# Fitting a minibinder to a polar patch on PerR

A surface rich in arginine, serine and threonine is awkward to bind. Water already satisfies its polar groups, so a binder has to replace the hydrogen bonds it displaces while finding places to pack. That is the problem posed by this site on PerR, the peroxide-responsive repressor from Bacillota.

Target sequence: MLIIENIEQYLRDHNISPSYQRKRIFEYMYENQNHPTVNQIYETLVKEIPTLSKTTVYNTLNLFVDKKIAEAITIEGTEIRYDLFNPESHGHFKCEKCQEVYDIDLDIENMQIKYLEGFLIKEQHFHFKGICKKCILNDK

Starting 92-residue minibinder: HNPDMRVEAKGNFLILYITKKLHNKVASGEISLEELSEMVTEEVSELIPNIIEVDIDLDVYPEDGELGLSPDGYFETKSGEEYSLIAVKIIN

Predicted structure:
């Protein structure tokens, strides 16, 4: 679990100037842990920041991804979701029926990856798609 | 002093006003976003003394139902006061 005691300092430590809008977007992600889309963040935050634009949300999320404090969840589909970067997190599952995204705990150290022997692997991300257990049980 | 822009402070929030003339020059690329950011920095520095840190992120929205500039900006003074650019408004 990612624990951040001072959000402003965390942003500064990752070379992000902590503007009001950037802090609020980060706080939303930290407090909710709900794999939000740009629209979900915007719809919530525009109620308290009436001048907020979707472009600012999108640009802020891209900045967070570029600075390695967030990741884009790009499982095949219609919309991109975002999550705070957690070096302990190695996978996501998207249910194609209910559209929920689940965090998956993978034991990467015990995984064997064929055809990459001799390669230098700098990053690993695992994305799964299918039907979640809840949706299978509710199949009507 | 730039006659095509002014900055207003409401507490620690900054609102940038630019003329339609300047906005059109930015939208056409005659004035780059970097040049605009320098102009904004100069105008903010006239309003708020002793600024030691500046980070401005402006973007133009030519399509998607929004026309104009999408603002984000951060300014810090020597005394530790923090200001955020949260709005751009177009004036005649």
């Amino acid at each position: 679990m990612l624990i951040i005691e001072n959000i402003e300092q965390y942003l500064r430590d990752h070379n992000i100037s902590p503007s009001y809008q950037r802090k609020r977007i980060f706080e939303y992600m930290y407090e909710n842990q709900n794999h939000p889309t740009v629209n979900q963040i915007y719809e919530t935050l525009v109620k308290e920041i009436p001048t907020l634009s979707k472009t600012t949300v999108y640009n802020t999320l891209n900045l967070f991804v570029d600075k390695k404090i967030a990741e884009a969840i790009t499982i095949e589909g219609t919309e991109i979701r975002y999550d705070l970067f957690n070096p302990e997190s190695h996978g996501h599952f998207k249910c194609e029926k209910c559209q929920e995204v689940y965090d998956i705990d993978l034991d990467i150290e015990n995984m064997q990856i064929k055809y990459l022997e001799g390669f230098l692997i700098k990053e690993q991300h695992f994305h799964f798609k299918g039907i979640c257990k809840k949706c299978i049980l509710n199949d009507k | 002093h730039n006659p095509d822009m002014r900055v207003e402070a409401k507490g620690n929030f900054l609102i940038l006003y630019i003329t339609k003339k300047l906005h059109n020059k930015v939208a056409s690329g005659e004035i780059s976003l970097e040049e605009l950011s320098e102009m904004v920095t100069e105008e903010v520095s006239e309003l708020i003394p002793n600024i030691i840190e500046v980070d401005i992120d402006l973007d133009v929205y030519p399509e998607d139902g929004e026309l104009g500039l999408s603002p984000d900006g951060y300014f810090e003074t020597k005394s530790g006061e923090e200001y955020s650019l949260i709005a751009v408004k177009i004036i005649n």

All structures and binding outcomes here are predicted, not measured. Each mutant makes one edit to the best design so far and is compared with it.

## The charged edge and the central strands

Problem: The binder's Glu82 forms a salt bridge with PerR's Arg12, near the like-charged Glu8. How does arginine in place of Glu82 change binding?

Solution: It sharply erodes predicted binding, and no reliable pose emerges. A long, positive side chain may be repelled by Arg12.

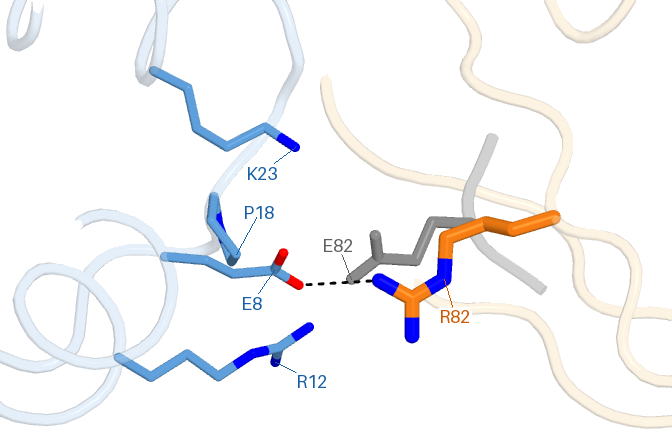
Arginine (orange) in place of the binder's Glu82 (gray), with PerR's Glu8, Arg12, Pro18 and Lys23 in blue. Here and below, any dashes link polar atoms that lie close in one sampled model; the description keeps to bonds found in a majority of the models.

Problem: On the binder's fourth strand, Glu76 also pairs with PerR's Arg12. Would a mutant with aspartate here outcompete the best design so far?

Solution: No, it is predicted to lose badly, with no dependable pose. The charge is unchanged, which points to the shorter side chain.

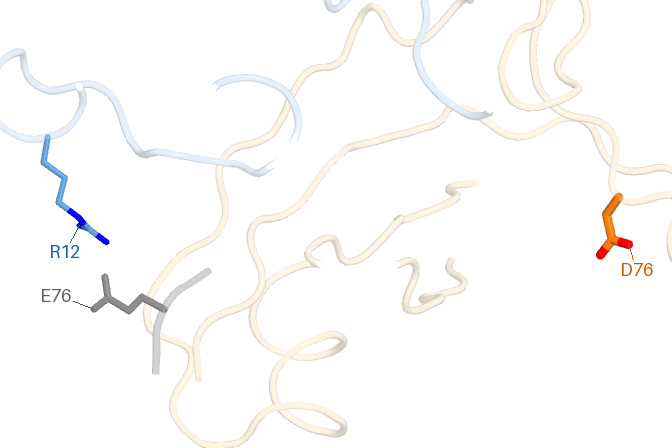
Aspartate in place of Glu76, overlaid on the earlier design's pose beside PerR's Arg12.

Problem: Phe13, on the binder's second strand, rests against PerR's Tyr20. Would leucine in its place be a step backward?

Solution: Yes, modelled binding worsens greatly. Leucine still meets Tyr20, but the binder's Glu53 and Asp72 lose their links to PerR's Arg12 and Gln21, respectively. The phenyl ring may help seat the whole sheet.

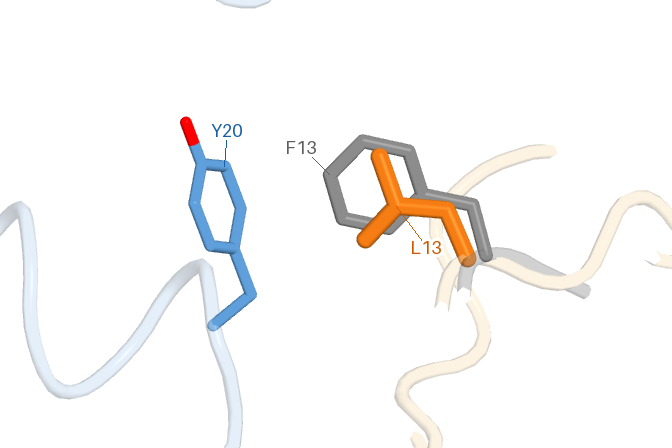
Leucine in place of Phe13, with PerR's Tyr20.

Problem: Asp55, on the binder's third strand, hydrogen-bonds to PerR's Ser17 and pairs with its Arg22. With histidine here, is affinity gained or lost?

Solution: Much predicted affinity is lost, and the pose becomes uncertain. Histidine, mostly neutral, probably cannot replace the carboxylate facing Arg22.

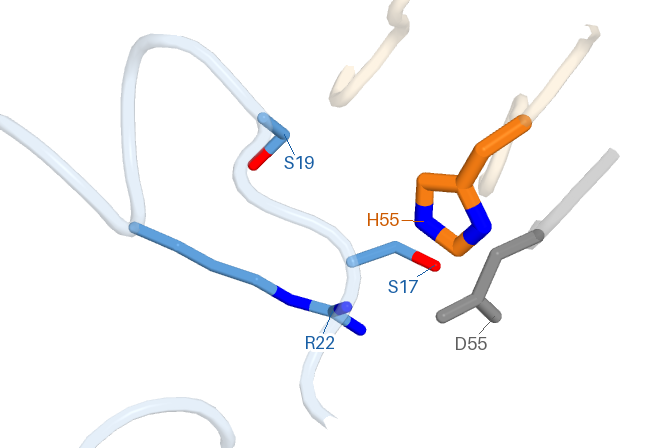
Histidine in place of Asp55, with PerR's Ser17, Ser19 and Arg22.

Problem: Is complex formation favoured or disfavoured by histidine in place of Glu82, a salt-bridge partner of PerR's Arg12?

Solution: Neither; predicted formation is about the same, and glutamate stays. Histidine only grazes PerR's Glu8, suggesting that this salt bridge is dispensable and that arginine brings a penalty of its own.

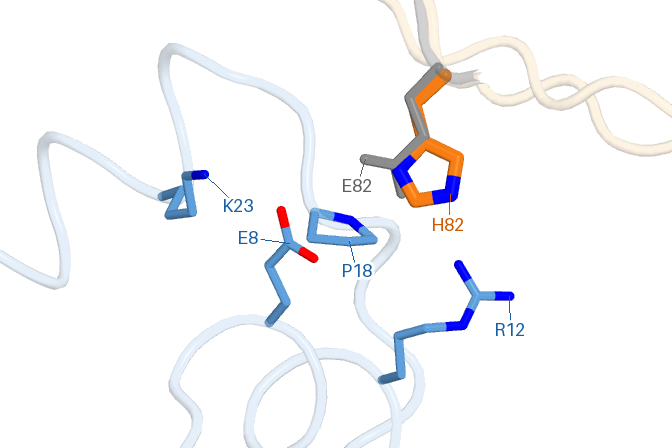
Histidine in place of Glu82, with PerR's Glu8, Arg12, Pro18 and Lys23.

## Across the face of the sheet

Problem: Ser70, on the binder's fourth strand, lies against PerR's Thr55 and hydrogen-bonds to its Ser53 and Thr56. Does tyrosine in its place damage binding?

Solution: It does; predicted binding suffers severely, leaving no trustworthy pose. The ring is probably too bulky for this spot.

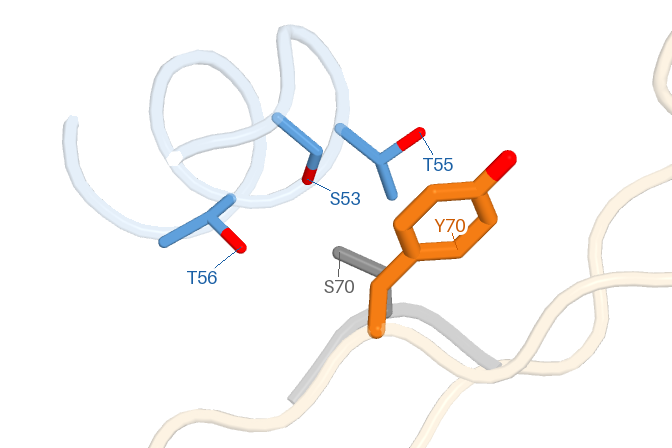
Tyrosine in place of Ser70, with PerR's Ser53, Thr55 and Thr56.

Problem: How does tyrosine in place of Phe13, the ring against PerR's Tyr20, change binding?

Solution: It greatly erodes computed binding. The Tyr20 contact survives, but the binder's Asp59 loses its hydrogen bond to PerR's Asn59, as does Ser70 to PerR's Ser53 and Thr56 backbone. Accommodating the added hydroxyl may shift the binder.

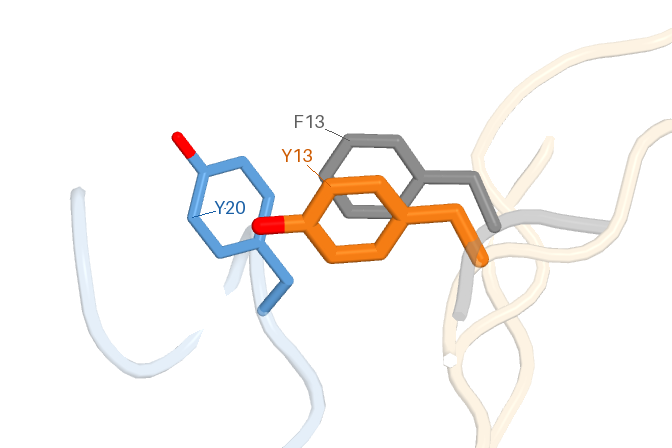
Tyrosine in place of Phe13, with PerR's Tyr20.

Problem: The binder's Asp55 engages PerR's Ser17 and Arg22. Would a mutant with threonine here outcompete the best design so far?

Solution: No, it is expected to lose heavily, and its placement is unclear. Threonine is small and can hydrogen-bond, so the likely fault it shares with histidine is the missing negative charge.

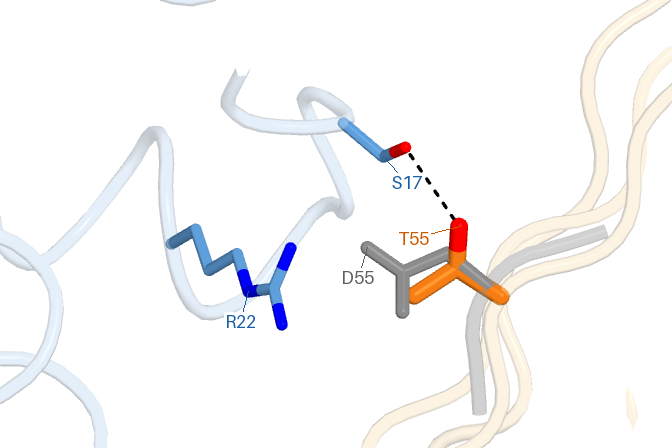
Threonine in place of Asp55, with PerR's Ser17 and Arg22.

Problem: Tyr61, on the binder's third strand, leans on PerR's Thr55. Would phenylalanine in its place be a step backward?

Solution: Yes, predicted binding worsens. The ring meets PerR's Ser53 instead, and the binder's Asp72 loses its hydrogen bond to Gln21. The hydroxyl may help orient the ring among polar neighbours.

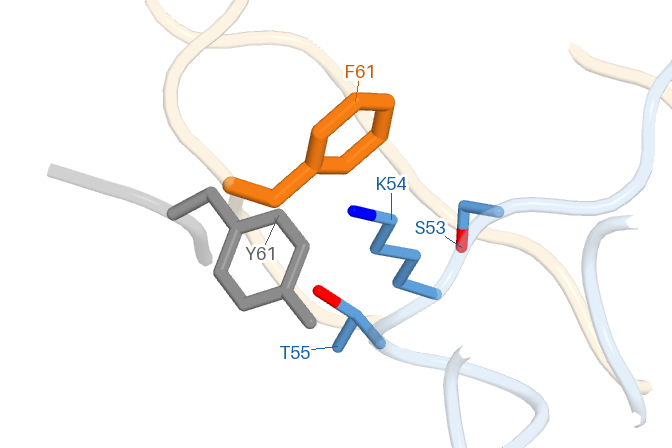
Phenylalanine in place of Tyr61, with PerR's Ser53, Lys54 and Thr55.

Problem: Does the binder gain or lose affinity with isoleucine in place of Phe13, its contact with PerR's Tyr20?

Solution: It loses a great deal of predicted affinity. Isoleucine makes no consistent target contact, and Asp72 again releases PerR's Gln21. With leucine and tyrosine also faring poorly, phenylalanine's particular shape seems to matter.

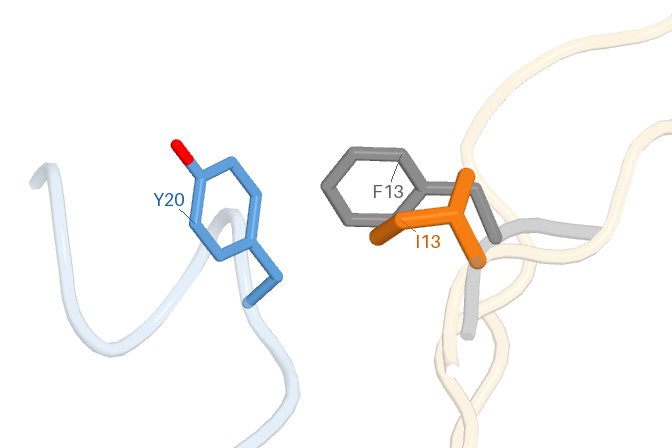
Isoleucine in place of Phe13, with PerR's Tyr20.

## The fourth strand and the C-terminal contacts

Problem: Is complex formation favoured or disfavoured by lysine in place of Glu76, which forms a salt bridge with PerR's Arg12?

Solution: Favoured, according to the prediction, and the edit is carried forward. Lysine now sits near the like-charged Arg12, so the contacts do not explain the gain. Given aspartate's result, length may matter more than charge here.

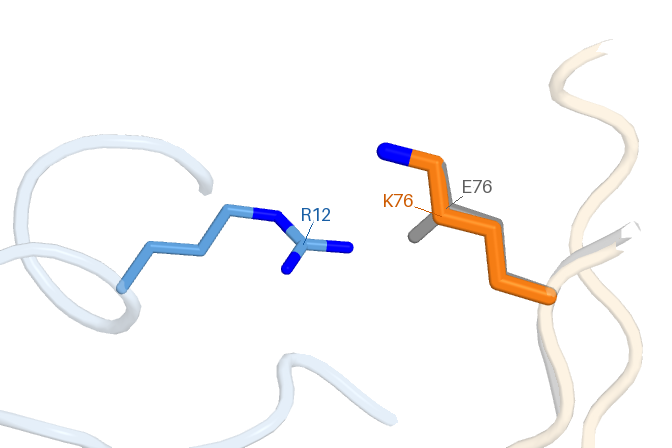
Lysine in place of Glu76, with PerR's Arg12.

Problem: Ile86, in a binder loop, touches PerR's Gln21 and hydrogen-bonds through its backbone to PerR's Thr51. Does tyrosine in its place damage binding?

Solution: It does; modelled binding suffers. Tyrosine keeps the backbone bond and contacts PerR's Tyr20, Ile49 and Thr51. PerR's Gln21 gains a hydrogen bond to the binder's Leu85 backbone but loses that to Asp72. Disturbing Gln21 may outweigh the new packing.

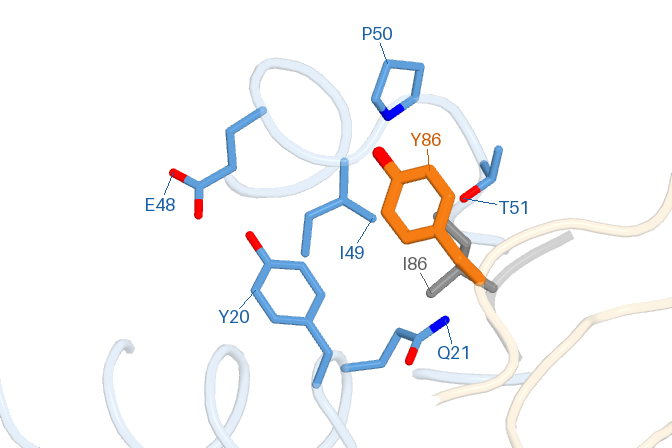
Tyrosine in place of Ile86, with PerR's Tyr20, Gln21, Ile49 and Thr51.

Problem: The backbone of Pro71, on the binder's fourth strand, hydrogen-bonds to PerR's Gln21. How does alanine in its place change binding?

Solution: It boosts predicted binding and joins Lys76 in the best design so far. The same backbone bond remains, so the benefit may be conformational: proline's constrained backbone often suits strands poorly.

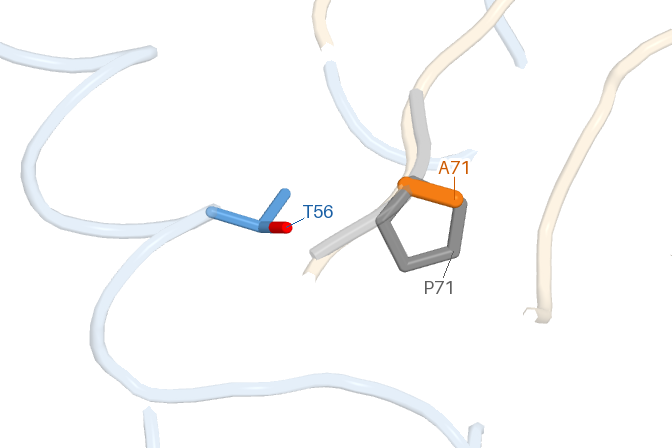
Alanine in place of Pro71, with PerR's Thr56.

Problem: Further along that strand, Tyr74 covers PerR's Ser17, Pro18 and Ser19 and hydrogen-bonds to its Arg12. Would a mutant with methionine here outcompete the best design so far?

Solution: No, it is predicted to lose. Methionine covers the same residues but drops the hydrogen bond, suggesting that tyrosine's hydroxyl contributes.

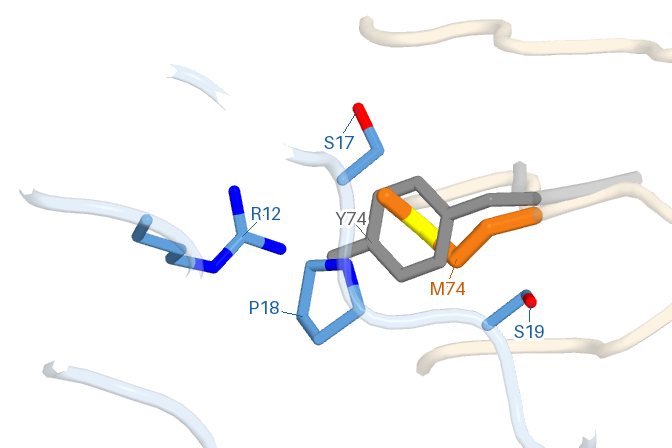
Methionine in place of Tyr74, with PerR's Arg12, Ser17, Pro18 and Ser19.

Problem: Ala87, on the binder's sixth strand, sits against PerR's Thr51. Would leucine in its place be a step backward?

Solution: Yes, computed binding worsens. Leucine still touches only Thr51, so the contacts offer no clear reason; a methyl group may simply fit better.

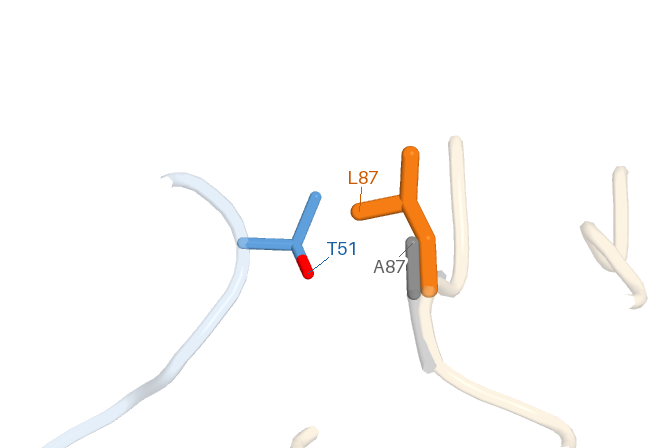
Leucine in place of Ala87, with PerR's Thr51.

Problem: In the best design so far, Ser70 only rests against PerR's Thr55, without its earlier hydrogen bonds. Does alanine in its place damage binding?

Solution: It doesn't; predicted binding is about level, and serine stays. Alanine keeps the Thr55 contact, so small size seems more important than the hydroxyl.

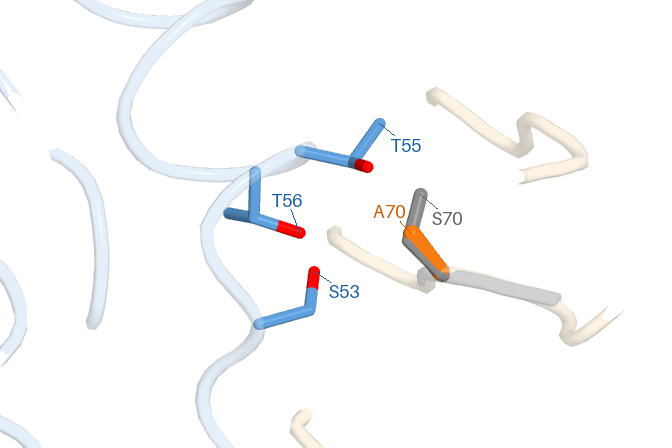
Alanine in place of Ser70, with PerR's Ser53, Thr55 and Thr56.

## The whole interface

The best design overall carries lysine in place of Glu76 and alanine in place of Pro71. Its predicted binding is far better than the starting design's, and its interface is modelled with confidence.

Final sequence: HNPDMRVEAKGNFLILYITKKLHNKVASGEISLEELSEMVTEEVSELIPNIIEVDIDLDVYPEDGELGLSADGYFKTKSGEEYSLIAVKIIN

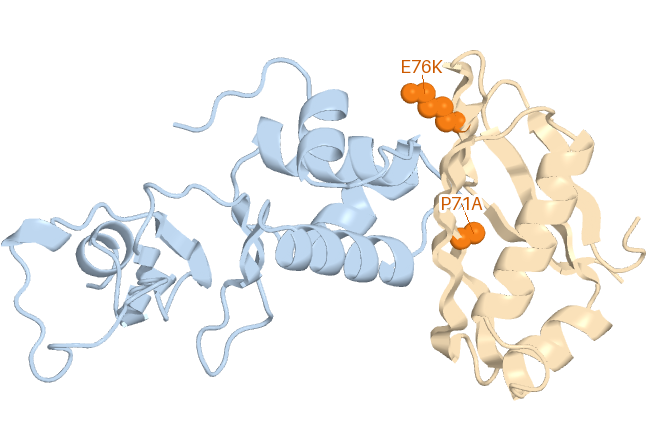
The final complex, with PerR in pale blue, the binder in pale orange, and the Ala71 and Lys76 side chains as orange spheres.

The predictions favour a binder anchored by phenylalanine at 13 against PerR's Tyr20, aspartate at 55 facing its Ser17 and Arg22, and tyrosine at 74 reaching its Arg12. They also prefer tyrosine at 61 and isoleucine at 86. The binder's Asp72 is never edited, but its hydrogen bond to PerR's Gln21 disappears in several poorer mutants and looks worth preserving.

Small side chains suit binder positions 70, 71 and 87: serine or alanine at the first, alanine at the others. Near PerR's Arg12, charge alone is a poor guide, since lysine is favoured at 76 while glutamate or histidine serves at 82. The predictions argue against aspartate at 76, arginine at 82, bulk at 70 or 87, losing the acid at 55, and even conservative replacements at 13.